Reshaping an antibody's interface with an LpdD-like protein

The surface this antibody covers on its target, an LpdD-like chaperone-like domain-containing protein, spans neighbouring helices and the nearby start of the chain. It mixes charged side chains with hydrophobic patches. The binder is an Fv, a pair of heavy-chain and light-chain variable domains. All structures and binding effects here are computed, and none is measured.

Target sequence: MKHFTHEQMFRGKPITAEITVTDCGVQVGLYGGDKPHIGAVGIAAPDGNITVTQFEGHKEGILCQHWCEELFKAVNCPVVVSAGIHYDNASKEEILQVVEISNVLLGIGIRKLQSI

Starting antibody: VH: EVQLVESGGGLVQPGGSLRLSCAASGFSFSYKFMNWVRQAPGKGLEWVGEIFNSKWLVTTHYAESVKGRFTISRDDSKNSLYLQMNSLKTEDTAVYYCARLGGGSFGPDKNDRDPNPWGQGTTVTVSS VL: DIVMTQTPLSLSVTPGQPASISCKSSQSLDFDDGDSALNWVLQKPGQSPQRLIYEASNRDSGVPDRFSGSGSGTDFTLKISRVEAEDVGVYYCMQGYEPDTFGQGTKLEIK

Residues are numbered sequentially along each chain, not by an antibody scheme. At the start, the first two heavy-chain loops lie over the helices, around target Glu70 and Arg111. The third reaches toward target Val75, and the light chain covers target Lys2 and Phe4. Each design is made from the best one so far, called the parent, and compared with it.

The first design is heavy-chain Lys110Leu, in the third loop, where the lysine only grazes target Asp23. With this swap in place, the target is predicted to be engaged far worse than by the parent, which stays. No reliable bound arrangement emerges. So faint a contact does not explain the loss, though the lysine's charge may matter to the loop or its surroundings.

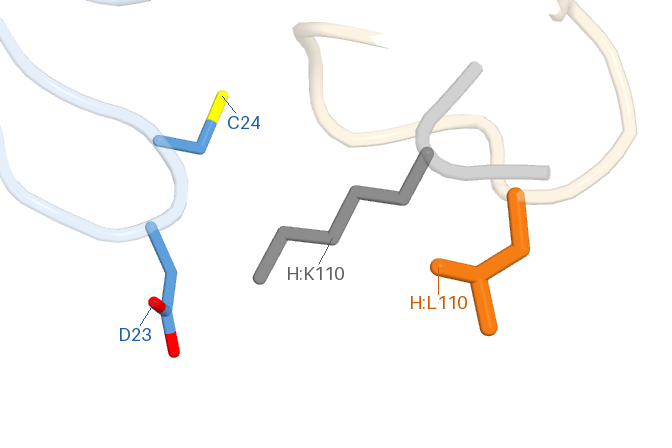
Heavy-chain Lys110Leu is shown with the old side chain in gray, the new one in orange, and target Asp23 and Cys24 in blue. The close-ups each come from a single predicted structure, whose polar contacts are dashed; the description keeps to bonds found in a majority of the models.

The next design pairs heavy-chain Phe106Met and Pro108Met in the same loop. The phenylalanine rests against target Val21, Val75, Leu113 and Ile116, and the proline against target Asn76. With both methionines in place, predicted binding falls steeply, and the pair is dropped. The new contacts are uncertain. Flexible methionines may be poor substitutes for a flat ring and a stiff backbone, but the two effects cannot be separated.

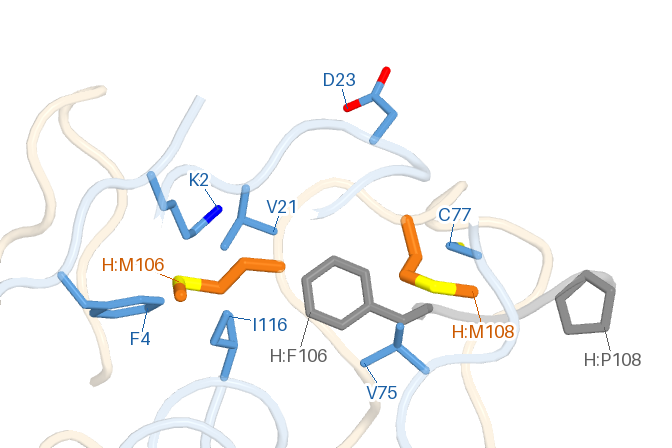
Heavy-chain Phe106Met and Pro108Met are laid onto the parent's pose near target Val21, Val75 and Ile116.

Heavy-chain Gly104Phe adds a ring to that loop, where the glycine just brushes target Ile116. Against the target, it makes for a worse predicted binder, so glycine stays. The model cannot place this antibody with confidence. There may be too little room for so large a side chain.

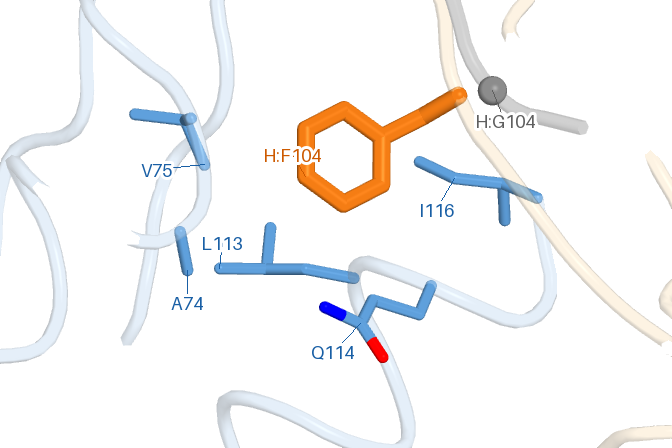
Heavy-chain Gly104Phe is shown with target Val75, Leu113, Gln114 and Ile116.

Heavy-chain Tyr31Asn and Glu50Arg come together. The tyrosine, in the first loop, lies against target Glu70 and Lys73, and its backbone hydrogen-bonds to target Gln114. The glutamate, in the second loop, forms a salt bridge with target Arg111. When the pair is modeled, the complex is greatly destabilized, and the parent stands. No trustworthy structure results. Putting a positive charge opposite an arginine is a plausible cause, though losing the ring could also contribute.

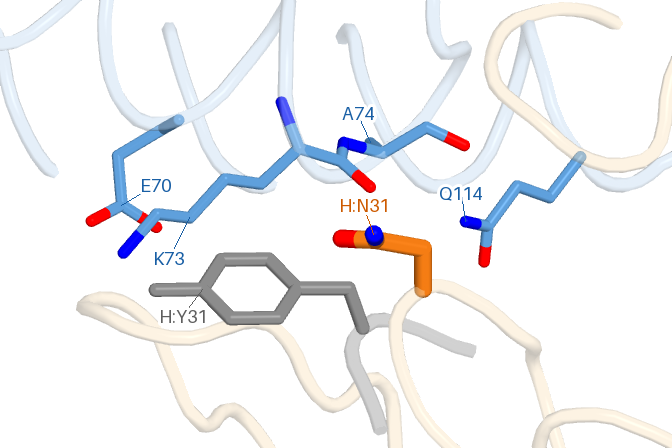
Heavy-chain Tyr31Asn is laid onto the parent's pose beside target Glu70, Lys73 and Gln114.

Heavy-chain Ser54Thr alters a second-loop serine that hydrogen-bonds to target Glu70. The model says this swap greatly weakens the interface, and it is discarded. The new contacts cannot be read reliably. Threonine keeps the hydroxyl, so its extra methyl group may crowd the loop or turn that hydroxyl away from its partner.

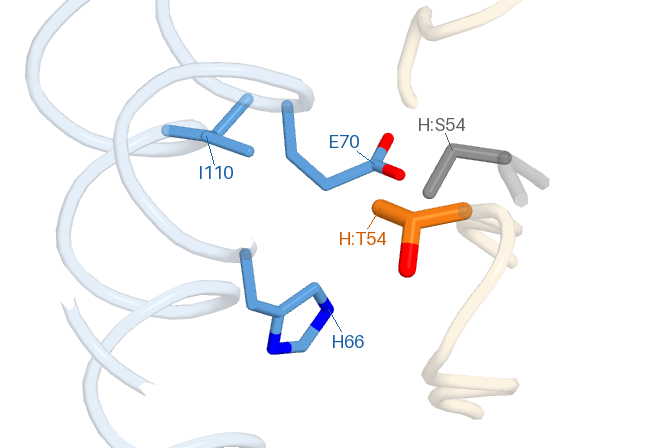
Heavy-chain Ser54Thr is shown with target His66, Glu70 and Ile110.

Heavy-chain Gly107Ala and Pro108Ala change adjacent third-loop residues. The glycine skims target Cys24, Val75 and Cys77, while the proline meets target Asn76. Once both alanines are in, the antibody is expected to bind about as before, and the parent is retained. Ala107 has no lasting target contact, Ala108 grazes target Val75, and heavy-chain Tyr31 leaves target Glu70. The proline therefore seems dispensable, at least in this pairing.

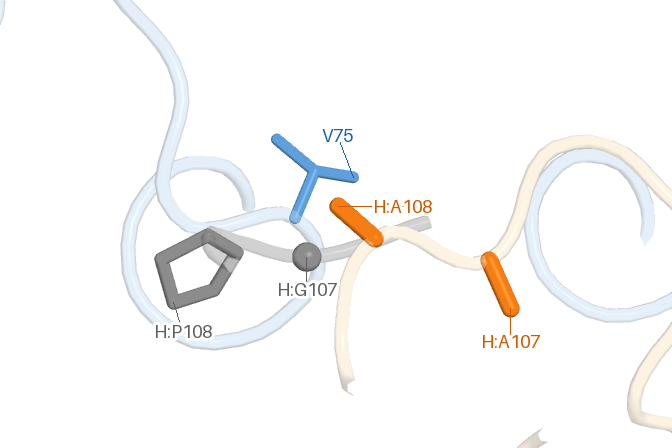
Heavy-chain Gly107Ala and Pro108Ala appear near target Val75, with the parent laid onto the new pose.

Light-chain Phe31Gln and Glu55Tyr sit in that chain's first and second loops. The phenylalanine presses against target Lys2, Phe4 and Ile116, and the glutamate forms a salt bridge with that lysine and touches that isoleucine. With these swaps in place, the target is predicted to be engaged far less well than by the parent, so neither is kept. No dependable pose is found. The pair removes both a hydrophobic contact and a charge pair, and either loss could be responsible.

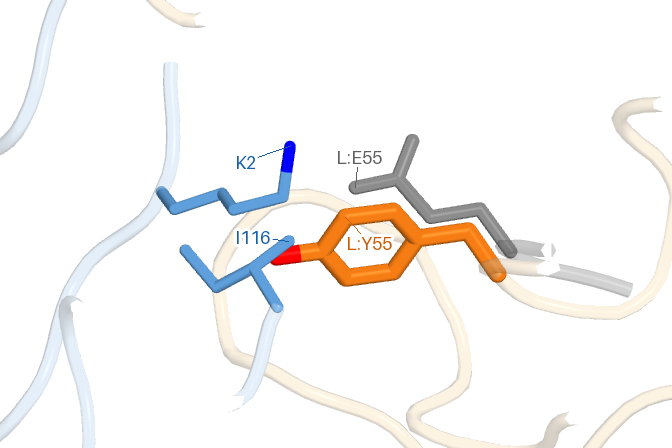
Light-chain Glu55Tyr is laid onto the parent's pose beside target Lys2 and Ile116.

Light-chain Phe31Thr changes only the ring that meets target Lys2, Phe4 and Ile116. With threonine in place, computed binding falls, and phenylalanine stays. The bound arrangement is again unclear, but this lone swap suggests that a small polar side chain cannot cover the patch as the ring does.

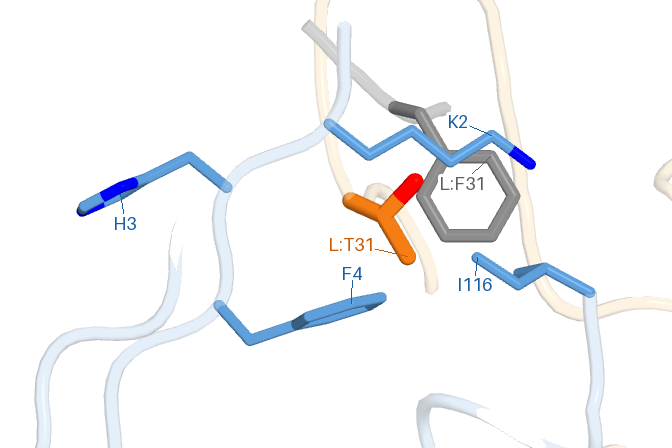
Light-chain Phe31Thr is shown with target Lys2, His3, Phe4 and Ile116.

Heavy-chain Gly104Pro and Gly107Phe replace two glycines, the first lightly touching target Ile116 and the second target Cys24, Val75 and Cys77. Against the target, the pair makes for an essentially unchanged binder in the prediction and is not carried forward. Pro104 makes no steady contact, while Phe107 nestles against target Val21, Val26, Val75 and Cys77. Backbone hydrogen bonds to target Glu70 and Leu113 appear as others to target Gln114 and Ser115 vanish, so gains and losses may cancel.

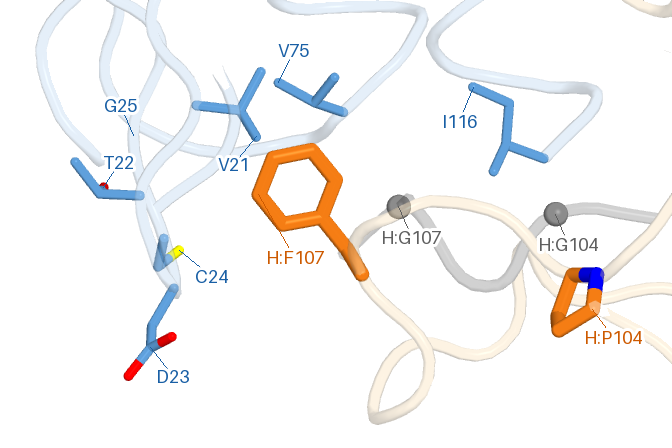
Heavy-chain Gly104Pro and Gly107Phe appear near target Val21, Cys24, Val75 and Ile116, with the parent laid onto the new pose.

Another design joins heavy-chain Tyr31Arg and Gly107Ala. The tyrosine leans on target Glu70 and Lys73, and the glycine skims target Cys24, Val75 and Cys77. When these swaps are modeled, the complex is greatly stabilized, and this design becomes the parent. Arg31 hydrogen-bonds to the backbone of target Phe72 and Lys73 and to target Asn76, while keeping the backbone bond to target Gln114. Ala107 has no persistent contact. The antibody also shifts, bringing light-chain Phe31 against target Ile108. Arginine's long reach and hydrogen-bond donors plausibly suit the carbonyl groups near a helix end, but neither swap is tested alone, so the credit belongs to the pair.

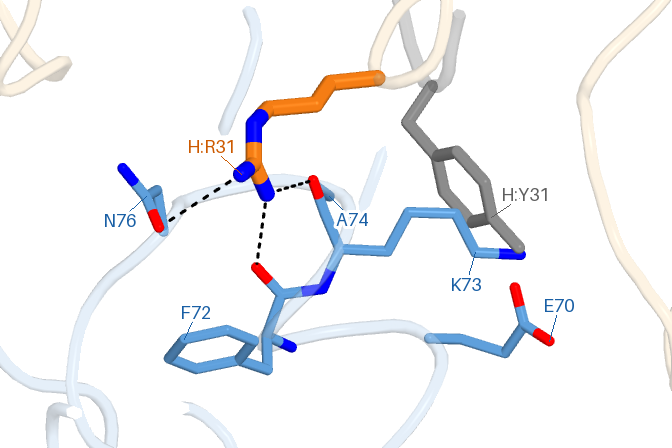
Heavy-chain Tyr31Arg is shown with target Glu70, Phe72, Lys73 and Asn76.

Light-chain Pro99His changes a third-loop proline that rests on target Arg111. The model says this swap strengthens the interface, and the design becomes the new parent. The histidine itself only grazes that arginine. Elsewhere, heavy-chain Phe52 settles against target Glu70 and Lys73, and the backbone of heavy-chain Ser30 bonds to that lysine. Some contacts go, including the bond from heavy-chain Arg31 to target Phe72. The local contact does not explain the gain, which may be indirect.

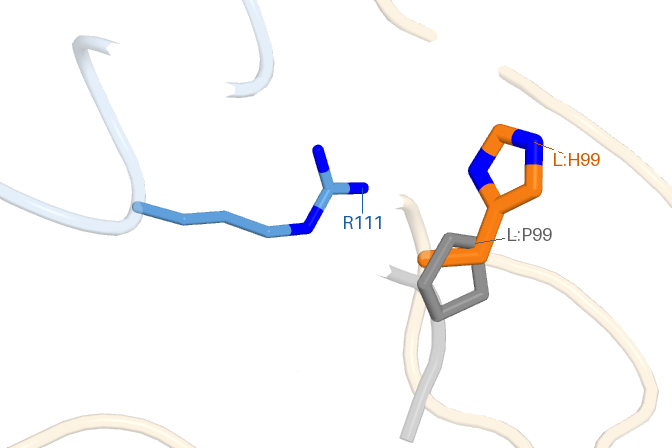
Light-chain Pro99His is shown beside target Arg111.

Heavy-chain Lys55Glu and Gly102Asn fall in the second and third loops. In this parent the lysine has only a glancing contact with target Glu69, as the glycine does with target Gln114. Once both swaps are made, the antibody is expected to bind much more loosely, and they are set aside. Glu55 puts a negative charge close to target Glu69, while Asn102 brushes target Arg111, Gln114 and Ser115. Repulsion is a likely contributor, although the asparagine may share the blame.

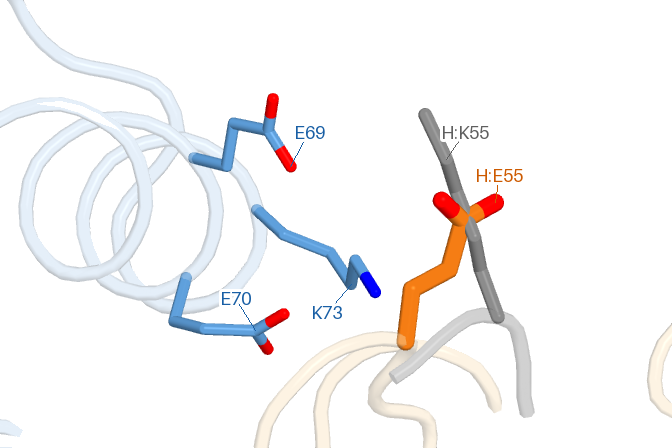
Heavy-chain Lys55Glu is shown with target Glu69, Glu70 and Lys73.

Light-chain Asp35His replaces a first-loop aspartate that now forms a salt bridge with target Lys112. With histidine in place, predicted engagement of the target is far poorer than the parent's, so aspartate stays. The pose shifts, the histidine lies against target Lys2 and Ile116, and heavy-chain Phe52 leaves target Glu70 and Lys73. The negative charge probably helps hold the antibody in position on this lysine-bearing surface.

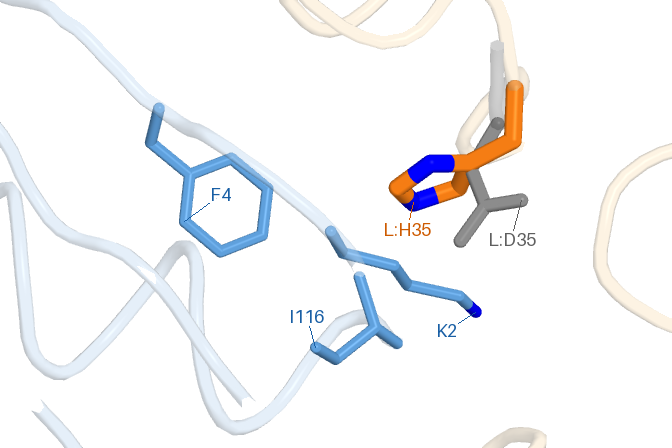
Light-chain Asp35His appears near target Lys2, Phe4 and Ile116, with the parent laid onto the new pose.

Heavy-chain Gly102Asn is next paired with light-chain Phe31Leu. The glycine scarcely reaches target Gln114, whereas the phenylalanine sits among target Phe4, His6, Ile108 and Lys112. With these swaps in place, computed binding drops sharply, and the parent is kept. In a shifted pose, Asn102 rests on target Gln114 and Leu31 only skims target Phe4 and Ile116. Lost aromatic packing would fit the other swaps at light-chain position 31, but both designs containing Gly102Asn also fare badly, so the cause remains open.

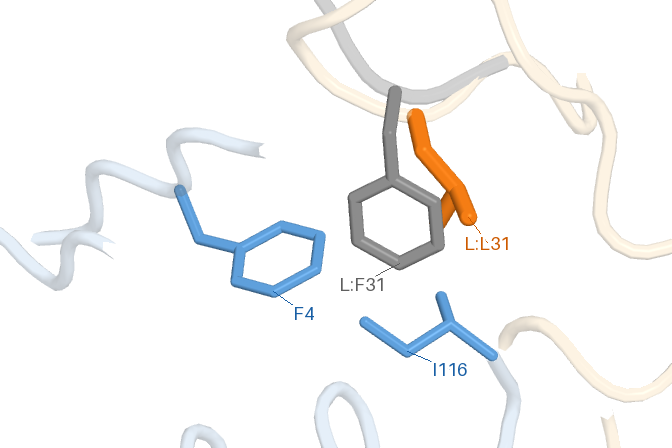
Light-chain Phe31Leu appears near target Phe4 and Ile116, with the parent laid onto the new pose.

The best design overall carries heavy-chain Tyr31Arg and Gly107Ala with light-chain Pro99His. It is predicted to bind far better than the starting antibody, with moderate confidence in the modeled interface.

Final antibody: VH: EVQLVESGGGLVQPGGSLRLSCAASGFSFSRKFMNWVRQAPGKGLEWVGEIFNSKWLVTTHYAESVKGRFTISRDDSKNSLYLQMNSLKTEDTAVYYCARLGGGSFAPDKNDRDPNPWGQGTTVTVSS VL: DIVMTQTPLSLSVTPGQPASISCKSSQSLDFDDGDSALNWVLQKPGQSPQRLIYEASNRDSGVPDRFSGSGSGTDFTLKISRVEAEDVGVYYCMQGYEHDTFGQGTKLEIK

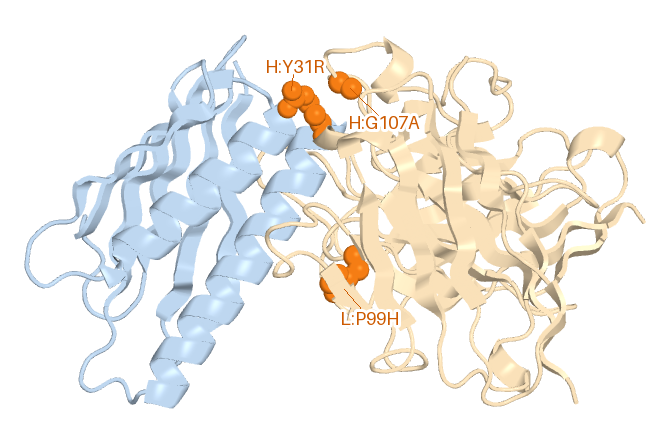
The whole final complex shows the target in pale blue, the antibody in pale orange, and the side chains that differ from the start as orange spheres.

Along the target's helices, the predictions favor aromatic packing flanked by matched polar groups. Heavy-chain Phe33, Phe52 and Trp56 together cover target His66, Glu70, Lys73 and Ile110, and heavy-chain Glu50 pairs with target Arg111. Arginine at heavy-chain position 31, reaching target Lys73 and Asn76, is favored in company with alanine at heavy-chain position 107. On the light chain, the predictions favor an aromatic ring at position 31 against target Phe4 and Ile108, an acid at position 35 facing target Lys112, and histidine at position 99.

They disfavor giving up that light-chain ring or acid, and also heavy-chain threonine at 54, phenylalanine at 104 and leucine at 110, each tested in the starting antibody. Paired swaps warn, less conclusively, against placing like charges opposite target Glu69 or Arg111, removing the ring of heavy-chain Phe106, or enlarging heavy-chain Gly102. Even a residue that hardly touches this target can matter greatly to predicted binding.